# Fitting a nanobody to a helix of flavin reductase

A valine on a helix of Micromonospora flavin reductase sits at the centre of this site, a small hydrophobic knob for a 126-residue nanobody to surround. All structures and binding effects here, however plausible, are computed rather than measured.

Target: MSRPPRPHEPMRPLWRCRACGAQWPCQPARLSLLVQYRHDRAGLLVYLATVMSEAAAQLGQLGGPVRPAELTERFLTWARARD

Starting nanobody: EVQLVESGGGLVQPGGSLRLSCAASGRTSSIFIQAWFRQAPGQEREFVAGILVGFGILLYADSVRGRFTNSRDNSKNTLYLQMNSLRAEDTAVYYCAAIEARDAPDFRSSSAVDYWGQGTLVTVSS

The predicted pose of the binder on its target:
């Protein structure tokens, strides 16, 4: 069965990738976002902070642990790490 | 409601430095971004620098990167702007701004701002 060329979008409320099933943002989503925001790192960080807040709320409602350091690493750290 | 009070503006020569302060009070827990905008005569308000409160992520306009430094004292809810290597084109009224959380705010647009301070004048002139 052919798989459509589907963007790596988050599936709410579990925040897994709709295309590959990994935790969102998956590696392809991270690369796509870095390309999309290549001239606007500040915009990327604001976007990611916004979706991290949404994800924290939704994952917390499902009863899972909501650990700020883990969420920061998942959503933000890979976008900030450049000298 | 959030109140913002700026201070630190003044007259300075090109190459000089100034430090601006913006104290926030009221419902400060609702602030997602605390920022500086500026408005030169005949121009629109433009984003200068900001911080994602709670995340500690610093945001800068390209025109000031490397010359201006943001910092925030979270215990005082006070945003600082250290302005170095000032140029004539930095002359403007500097406004403190607060943006509450929403879906991916366009933080560079003045229309995204929920609360403004009164402004403080910075004049860079020889």

Numbering runs sequentially along each chain and follows no antibody scheme. The valine is the target's Val46, initially touched by the binder's Ile33 (CDR1), Leu52 and Leu59 (CDR2), and Pro105 and Phe107 (CDR3). Each step mutates the incumbent, the best design so far.

## Step 1

Would ordering F32L+R108T give me a better binder?

Prediction: No, a far worse one. In the incumbent, Phe32 rests on the target's Ala49 and Arg108 forms a salt bridge with its Asp40. The variant has no reliable pose, and either the lost ring or the lost charge could be responsible.

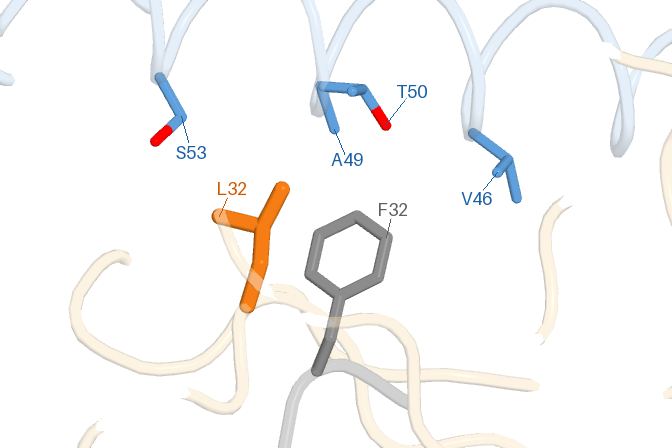
F32L near the target's Val46, Ala49 and Thr50, with the old side chain gray, the new one orange and target residues blue. These views use one predicted model apiece and draw its polar contacts as dashes; the description keeps to bonds found in a majority of the models.

## Step 2

Claim: F32R+L52F+R108H and the incumbent bind about equally. True or false?

Prediction: False; the variant binds far worse. No convincing complex forms. A charge replaces the ring on the target's Ala49, a bulkier residue replaces the leucine on its Val46, and the short, mostly neutral histidine is unlikely to keep the salt bridge.

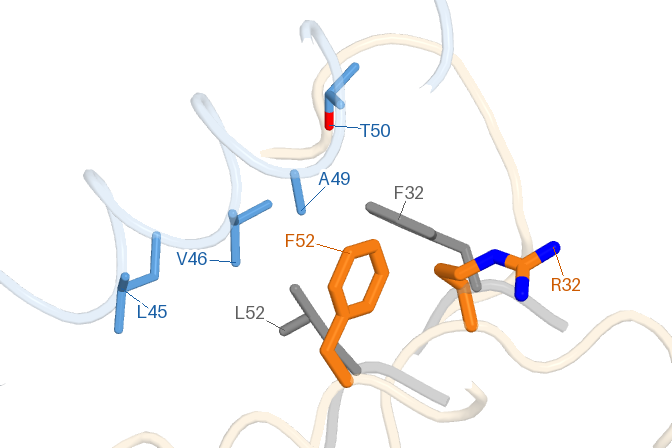
L52F and F32R beside the target's Val46, Ala49 and Thr50.

## Step 3

Does F32K+L59P+R102L bind more tightly than the incumbent?

Prediction: No; binding is far weaker, with no dependable pose. The binder's Arg102 only grazes the target's Thr50, so the likelier culprits are the charge at 32 and the proline, which replaces a leucine covering the target's Ala42 and Val46 and may distort the backbone.

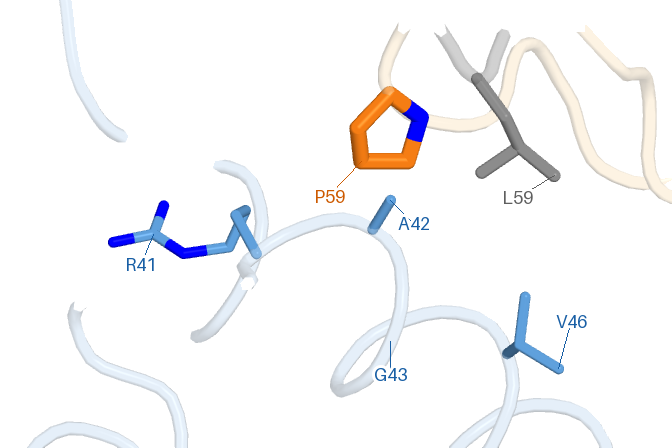
L59P near the target's Ala42, Gly43 and Val46.

## Step 4

Would ordering D103N improve on what I have?

Prediction: Yes, a better binder, and it becomes the incumbent. In CDR3, Asp103 brushes the target's Thr50, whereas the uncharged Asn103 touches nothing consistently. The binder's Ile57, Pro105 and Phe107 also lose their respective contacts with Leu76, Val46 and Ala42, so the contacts do not explain the gain.

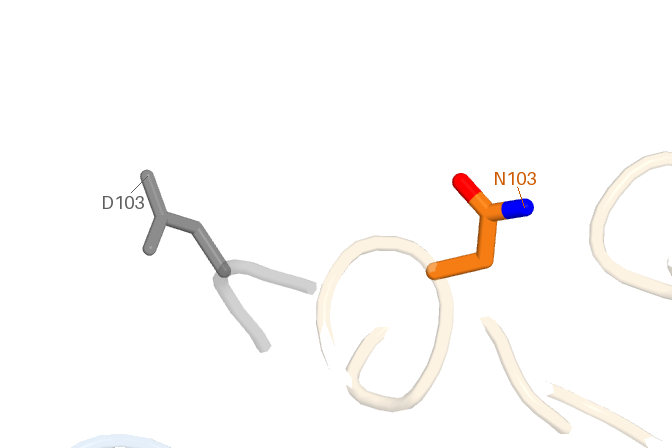
D103N, with no target residue near enough to draw.

## Step 5

Claim: L59S+F107Y binds about as well as the incumbent. True or false?

Prediction: False; it binds far worse and finds no settled pose. Both original residues lie against the target's Val46. Tyrosine keeps the ring, but serine strips away the hydrophobic cover at 59, making it the stronger suspect.

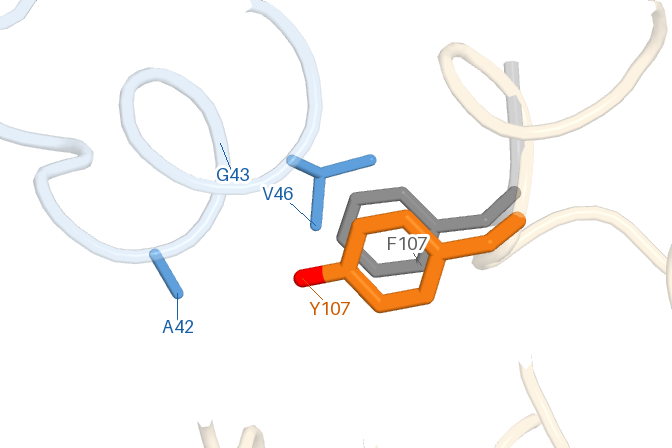
F107Y by the target's Ala42, Gly43 and Val46.

## Step 6

Does L52F+F55A+L59V bind the target more tightly?

Prediction: No; binding is far weaker, and no pose is credible. Three hydrophobic CDR2 contacts change together. Alanine probably cannot span the target's Ala49, Met52 and Leu76 as Phe55 does, while the two leucines on its Val46 are resized.

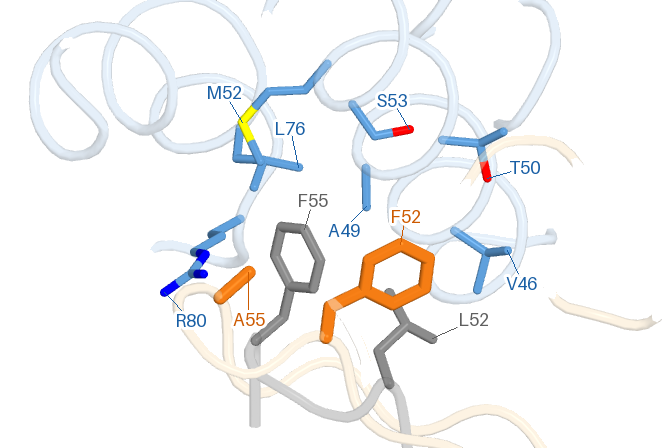
F55A and L52F facing the target's Val46, Ala49, Met52 and Leu76.

## Step 7

Would ordering A101I+F107Y give me a better binder?

Prediction: Yes, and both mutations carry forward. Ala101 hardly reaches the target's Thr50; Ile101 presses against Thr50 and Ser53 and adds a backbone hydrogen bond to Thr50. Tyr107 keeps the contact with Val46, although the binder's Phe32 and Leu52 lose their packing. The isoleucine's extra reach may supply the gain, but neither mutation is tested alone.

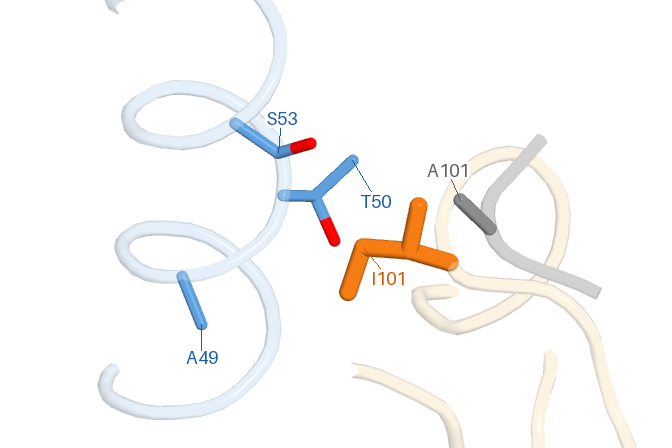
A101I beside the target's Ala49, Thr50 and Ser53.

## Step 8

Claim: F55I and the incumbent bind about equally. True or false?

Prediction: True, about equally, so Phe55 stays. Isoleucine keeps the contact with the target's Leu76 and a backbone hydrogen bond to its Arg80, but gives up Ala49 and Met52. The binder's Ile33 also leaves Val46. A sizeable aliphatic side chain apparently suffices at 55.

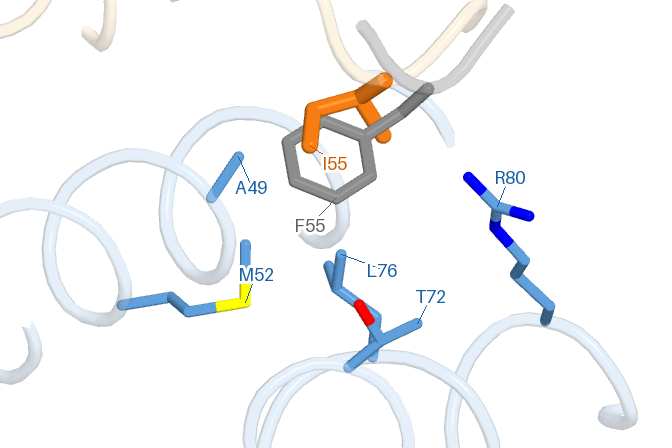
F55I among the target's Ala49, Met52, Leu76 and Arg80.

## Step 9

Does L52R bind more tightly than the incumbent?

Prediction: No; binding is far weaker. The binder's Leu52 now only skims the target's Val46 and Ala49, yet arginine leaves no reliable pose. This nonpolar patch probably cannot accommodate a long, charged side chain.

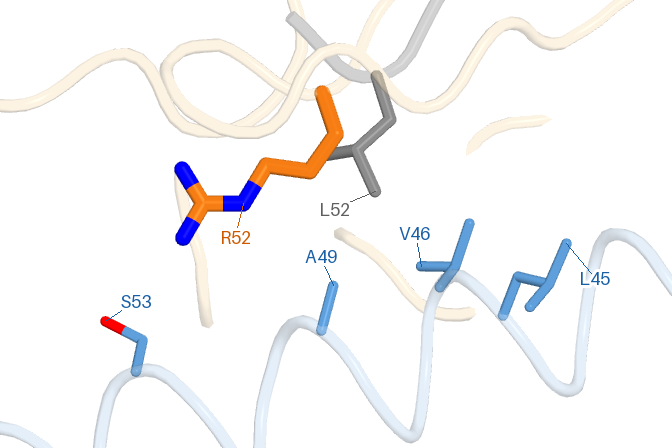
L52R near the target's Leu45, Val46 and Ala49.

## Step 10

Would ordering I33T give me a better binder?

Prediction: No, an equivalent one, and the incumbent stands. Unlike Ile33, threonine has no lasting contact with the target's Val46. The binder's Phe32 regains Ala49 and Thr50 and its Leu52 regains Val46, while Ile101 loses Ser53 and its hydrogen bond. These shifts seem to cancel.

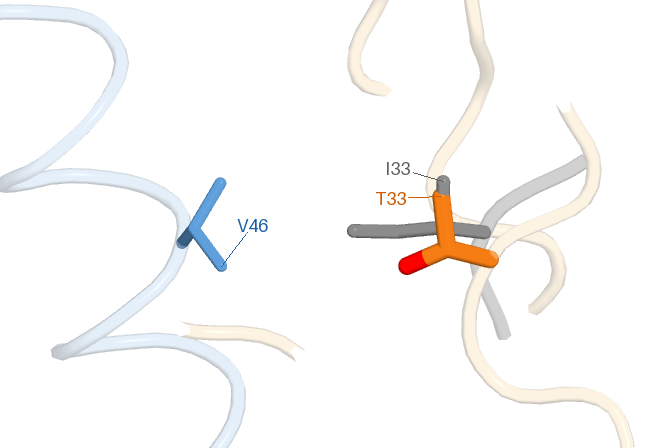
I33T next to the target's Val46.

## Step 11

Claim: I57V+I101S+Y107L binds about as well as the incumbent. True or false?

Prediction: False; it binds far worse, without a convincing pose. The original residues cover the target's Leu45, Thr50 and Ser53, and Val46, respectively. Each replacement is smaller, so lost packing is a plausible cause.

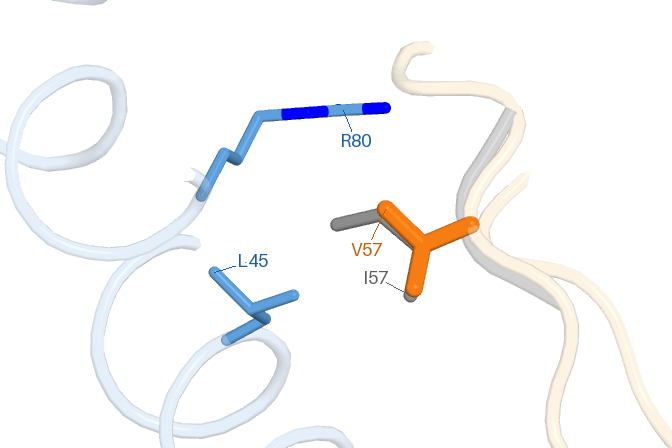
I57V near the target's Leu45 and Arg80.

## Step 12

Does I33L+G54D+P105L bind the target more tightly?

Prediction: Yes, more tightly, and all three mutations join the incumbent. Pro105 lies on the target's Thr50, whereas Leu105 reaches Tyr47, whose ring suits a hydrophobic partner. Leu33 lets go of Val46, and position 54 has no steady contact before or after. Phe32, Leu52 and Ile101 shift as they do with the neutral I33T, which points to Leu105 as the source of the gain without proving it.

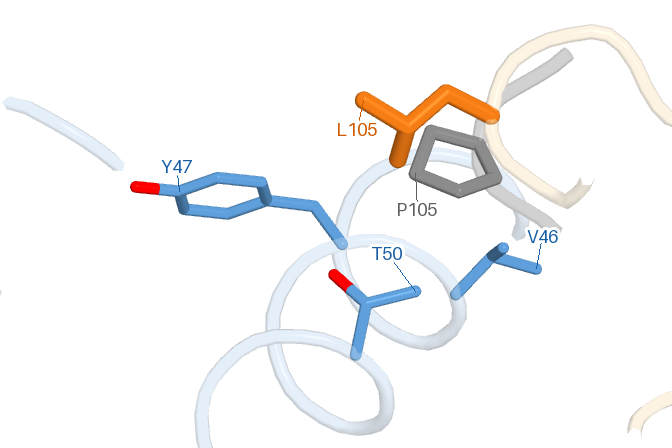
P105L beside the target's Val46, Tyr47 and Thr50.

## Step 13

Would ordering L52F+L105I+Y107F improve on what I have?

Prediction: No, it is a far worse binder. Phe52 extends from the target's Val46 to Leu45 and Ala49, Ile105 adds Thr50 to Tyr47, and Phe107 adds Ala42 and Gly43 to Val46. The added contacts do not explain the drop, though the binder's Leu59 moves from Val46 to Leu45, perhaps a sign of crowding.

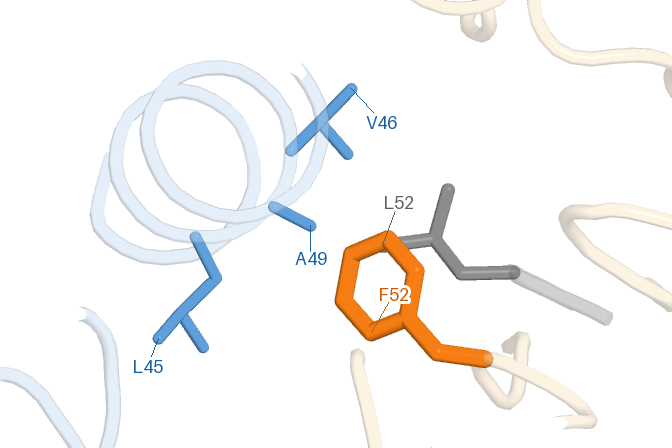
L52F against the target's Leu45, Val46 and Ala49.

## Step 14

Claim: F32Y and the incumbent bind about equally. True or false?

Prediction: False; the variant binds worse. Phe32 sits on the target's Ala49 and Thr50. Tyrosine stays on Thr50 and forms hydrogen bonds to it and to the backbone of both residues, but stops packing against Ala49. The bonds may not repay that loss and the cost of taking a hydroxyl out of water.

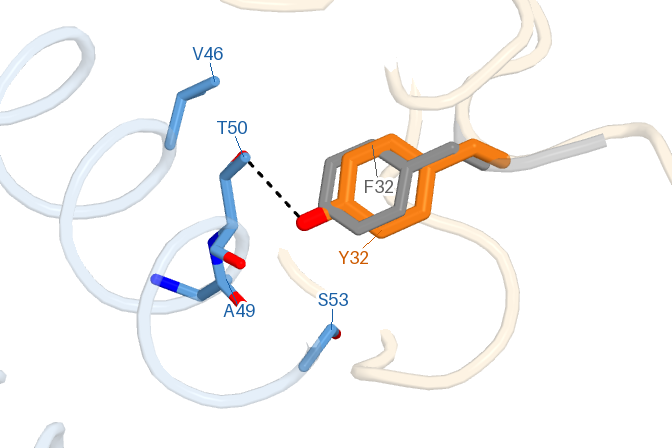
F32Y by the target's Ala49, Thr50 and Ser53.

## Step 15

Does F55R+L59Y+Y107L bind more tightly than the incumbent?

Prediction: No; binding is far weaker, with no trustworthy pose. Arginine brings a charge to the target's hydrophobic Met52 and Leu76, near its like-charged Arg80, while two residues on Val46 change shape. Any of the three could be to blame.

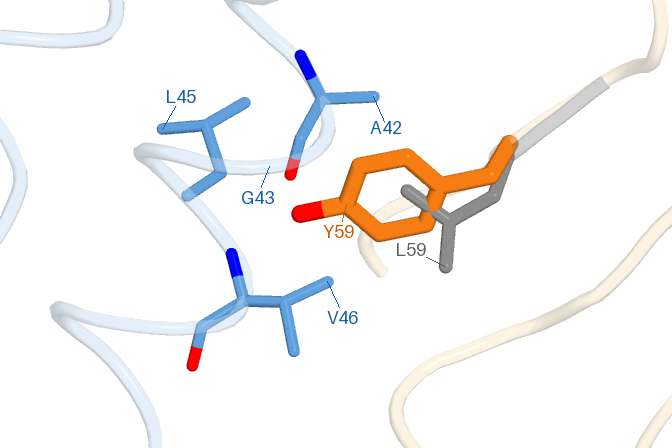
L59Y near the target's Ala42, Leu45 and Val46.

## Step 16

Would ordering L59F give me a better binder?

Prediction: No, a worse one. Phenylalanine touches the target's Ala42 and Val46 just as leucine does, but the binder's neighbouring Ile57 comes off Leu45. Since smaller replacements also appear only in poorer variants, leucine seems to be the size that fits.

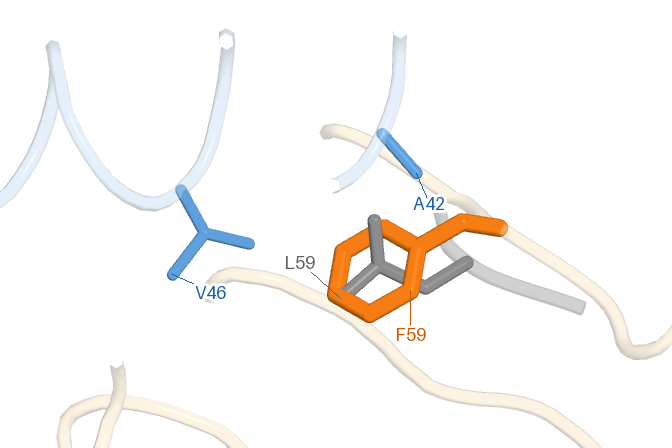
L59F against the target's Ala42 and Val46.

## Step 17

Claim: L52Y+F55Y+I101T binds about as well as the incumbent. True or false?

Prediction: False; it binds far worse and has no reliable pose. Hydroxyls arrive at three nonpolar contacts: position 52 on the target's Val46, 55 on its Ala49, Met52 and Leu76, and 101 on its Thr50. Added polarity, or the bulk at 52, may be the trouble.

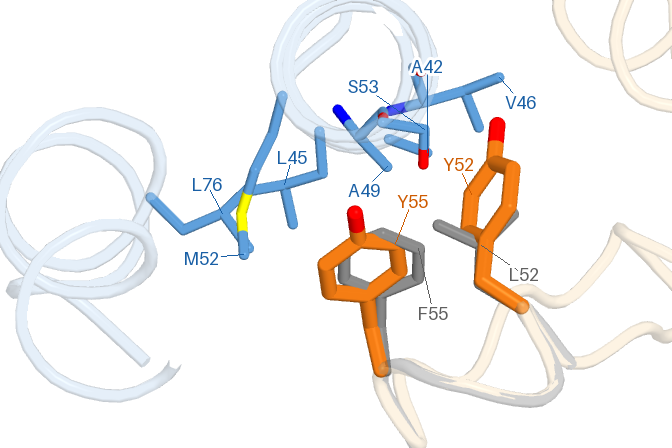
F55Y and L52Y facing the target's Val46, Ala49, Met52 and Leu76.

## Step 18

Does Y107L bind the target more tightly?

Prediction: No; binding is far weaker. Replacing the ring on the target's Val46 is enough to lose any dependable pose. Both phenylalanine and tyrosine have served here, so a broad aromatic face seems necessary. This mutation alone could account for steps 11 and 15.

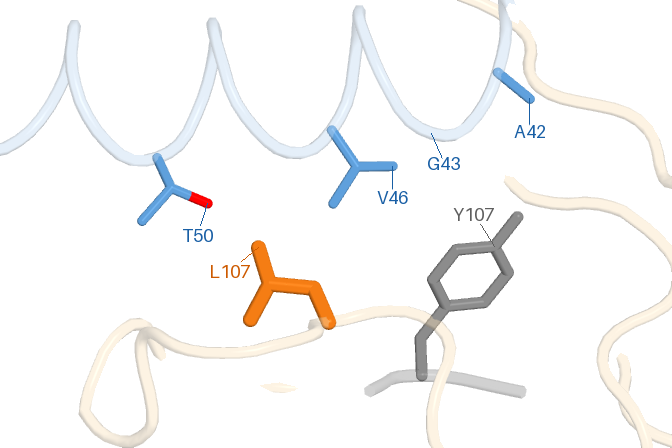
Y107L near the target's Ala42, Gly43 and Val46.

## Step 19

Would ordering L52G+L105T give me a better binder?

Prediction: No, a worse one. Glycine gives up the leucine's contact with the target's Val46, while Thr105 still touches Tyr47. The binder's Phe55 trades packing on Leu76 for a backbone hydrogen bond to Arg80. Reduced hydrophobic coverage probably explains the decline.

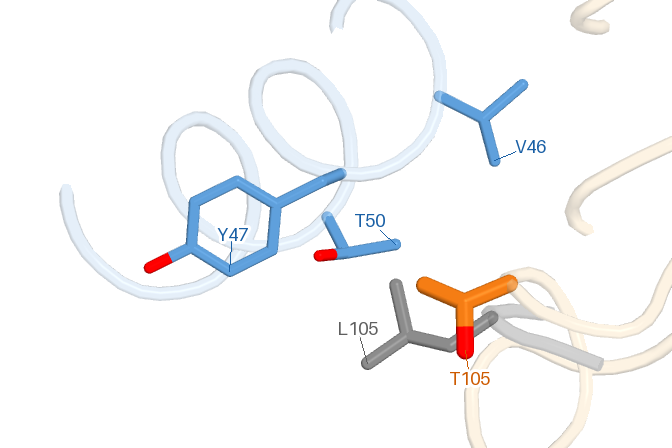
L105T beside the target's Val46, Tyr47 and Thr50.

## What does this target want from a binder?

The best design is the incumbent from step 12, carrying I33L+G54D+A101I+D103N+P105L+F107Y. It has a confidently modelled interface and is predicted to bind far better than the start.

Final nanobody: EVQLVESGGGLVQPGGSLRLSCAASGRTSSIFLQAWFRQAPGQEREFVAGILVDFGILLYADSVRGRFTNSRDNSKNTLYLQMNSLRAEDTAVYYCAAIEIRNALDYRSSSAVDYWGQGTLVTVSS

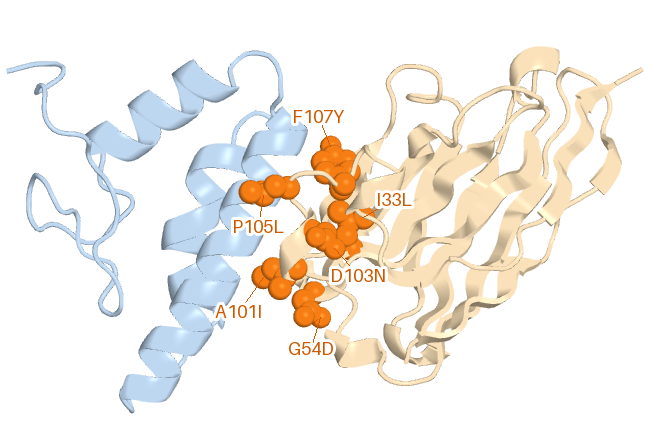
The final complex, with the target pale blue, the binder pale orange and side chains that differ from the start as orange spheres.

The predictions favor a closely fitted hydrophobic surround for the target's Val46: leucines at binder positions 52 and 59 and an aromatic ring at 107. Farther out, they favor Phe32 on the target's Ala49 and Thr50, phenylalanine or isoleucine at 55 on its Leu76, and Ile57 on its Leu45. At 103 they prefer asparagine to aspartate, while position 33 tolerates change.

The binder's Ile101 on Thr50, its Leu105 on Tyr47 and its Arg108 salt bridge to Asp40 also look worth keeping, though none is tested alone. The predictions argue against arginine at 52, extra bulk at 59, a hydroxyl on the ring at 32 and loss of the ring at 107.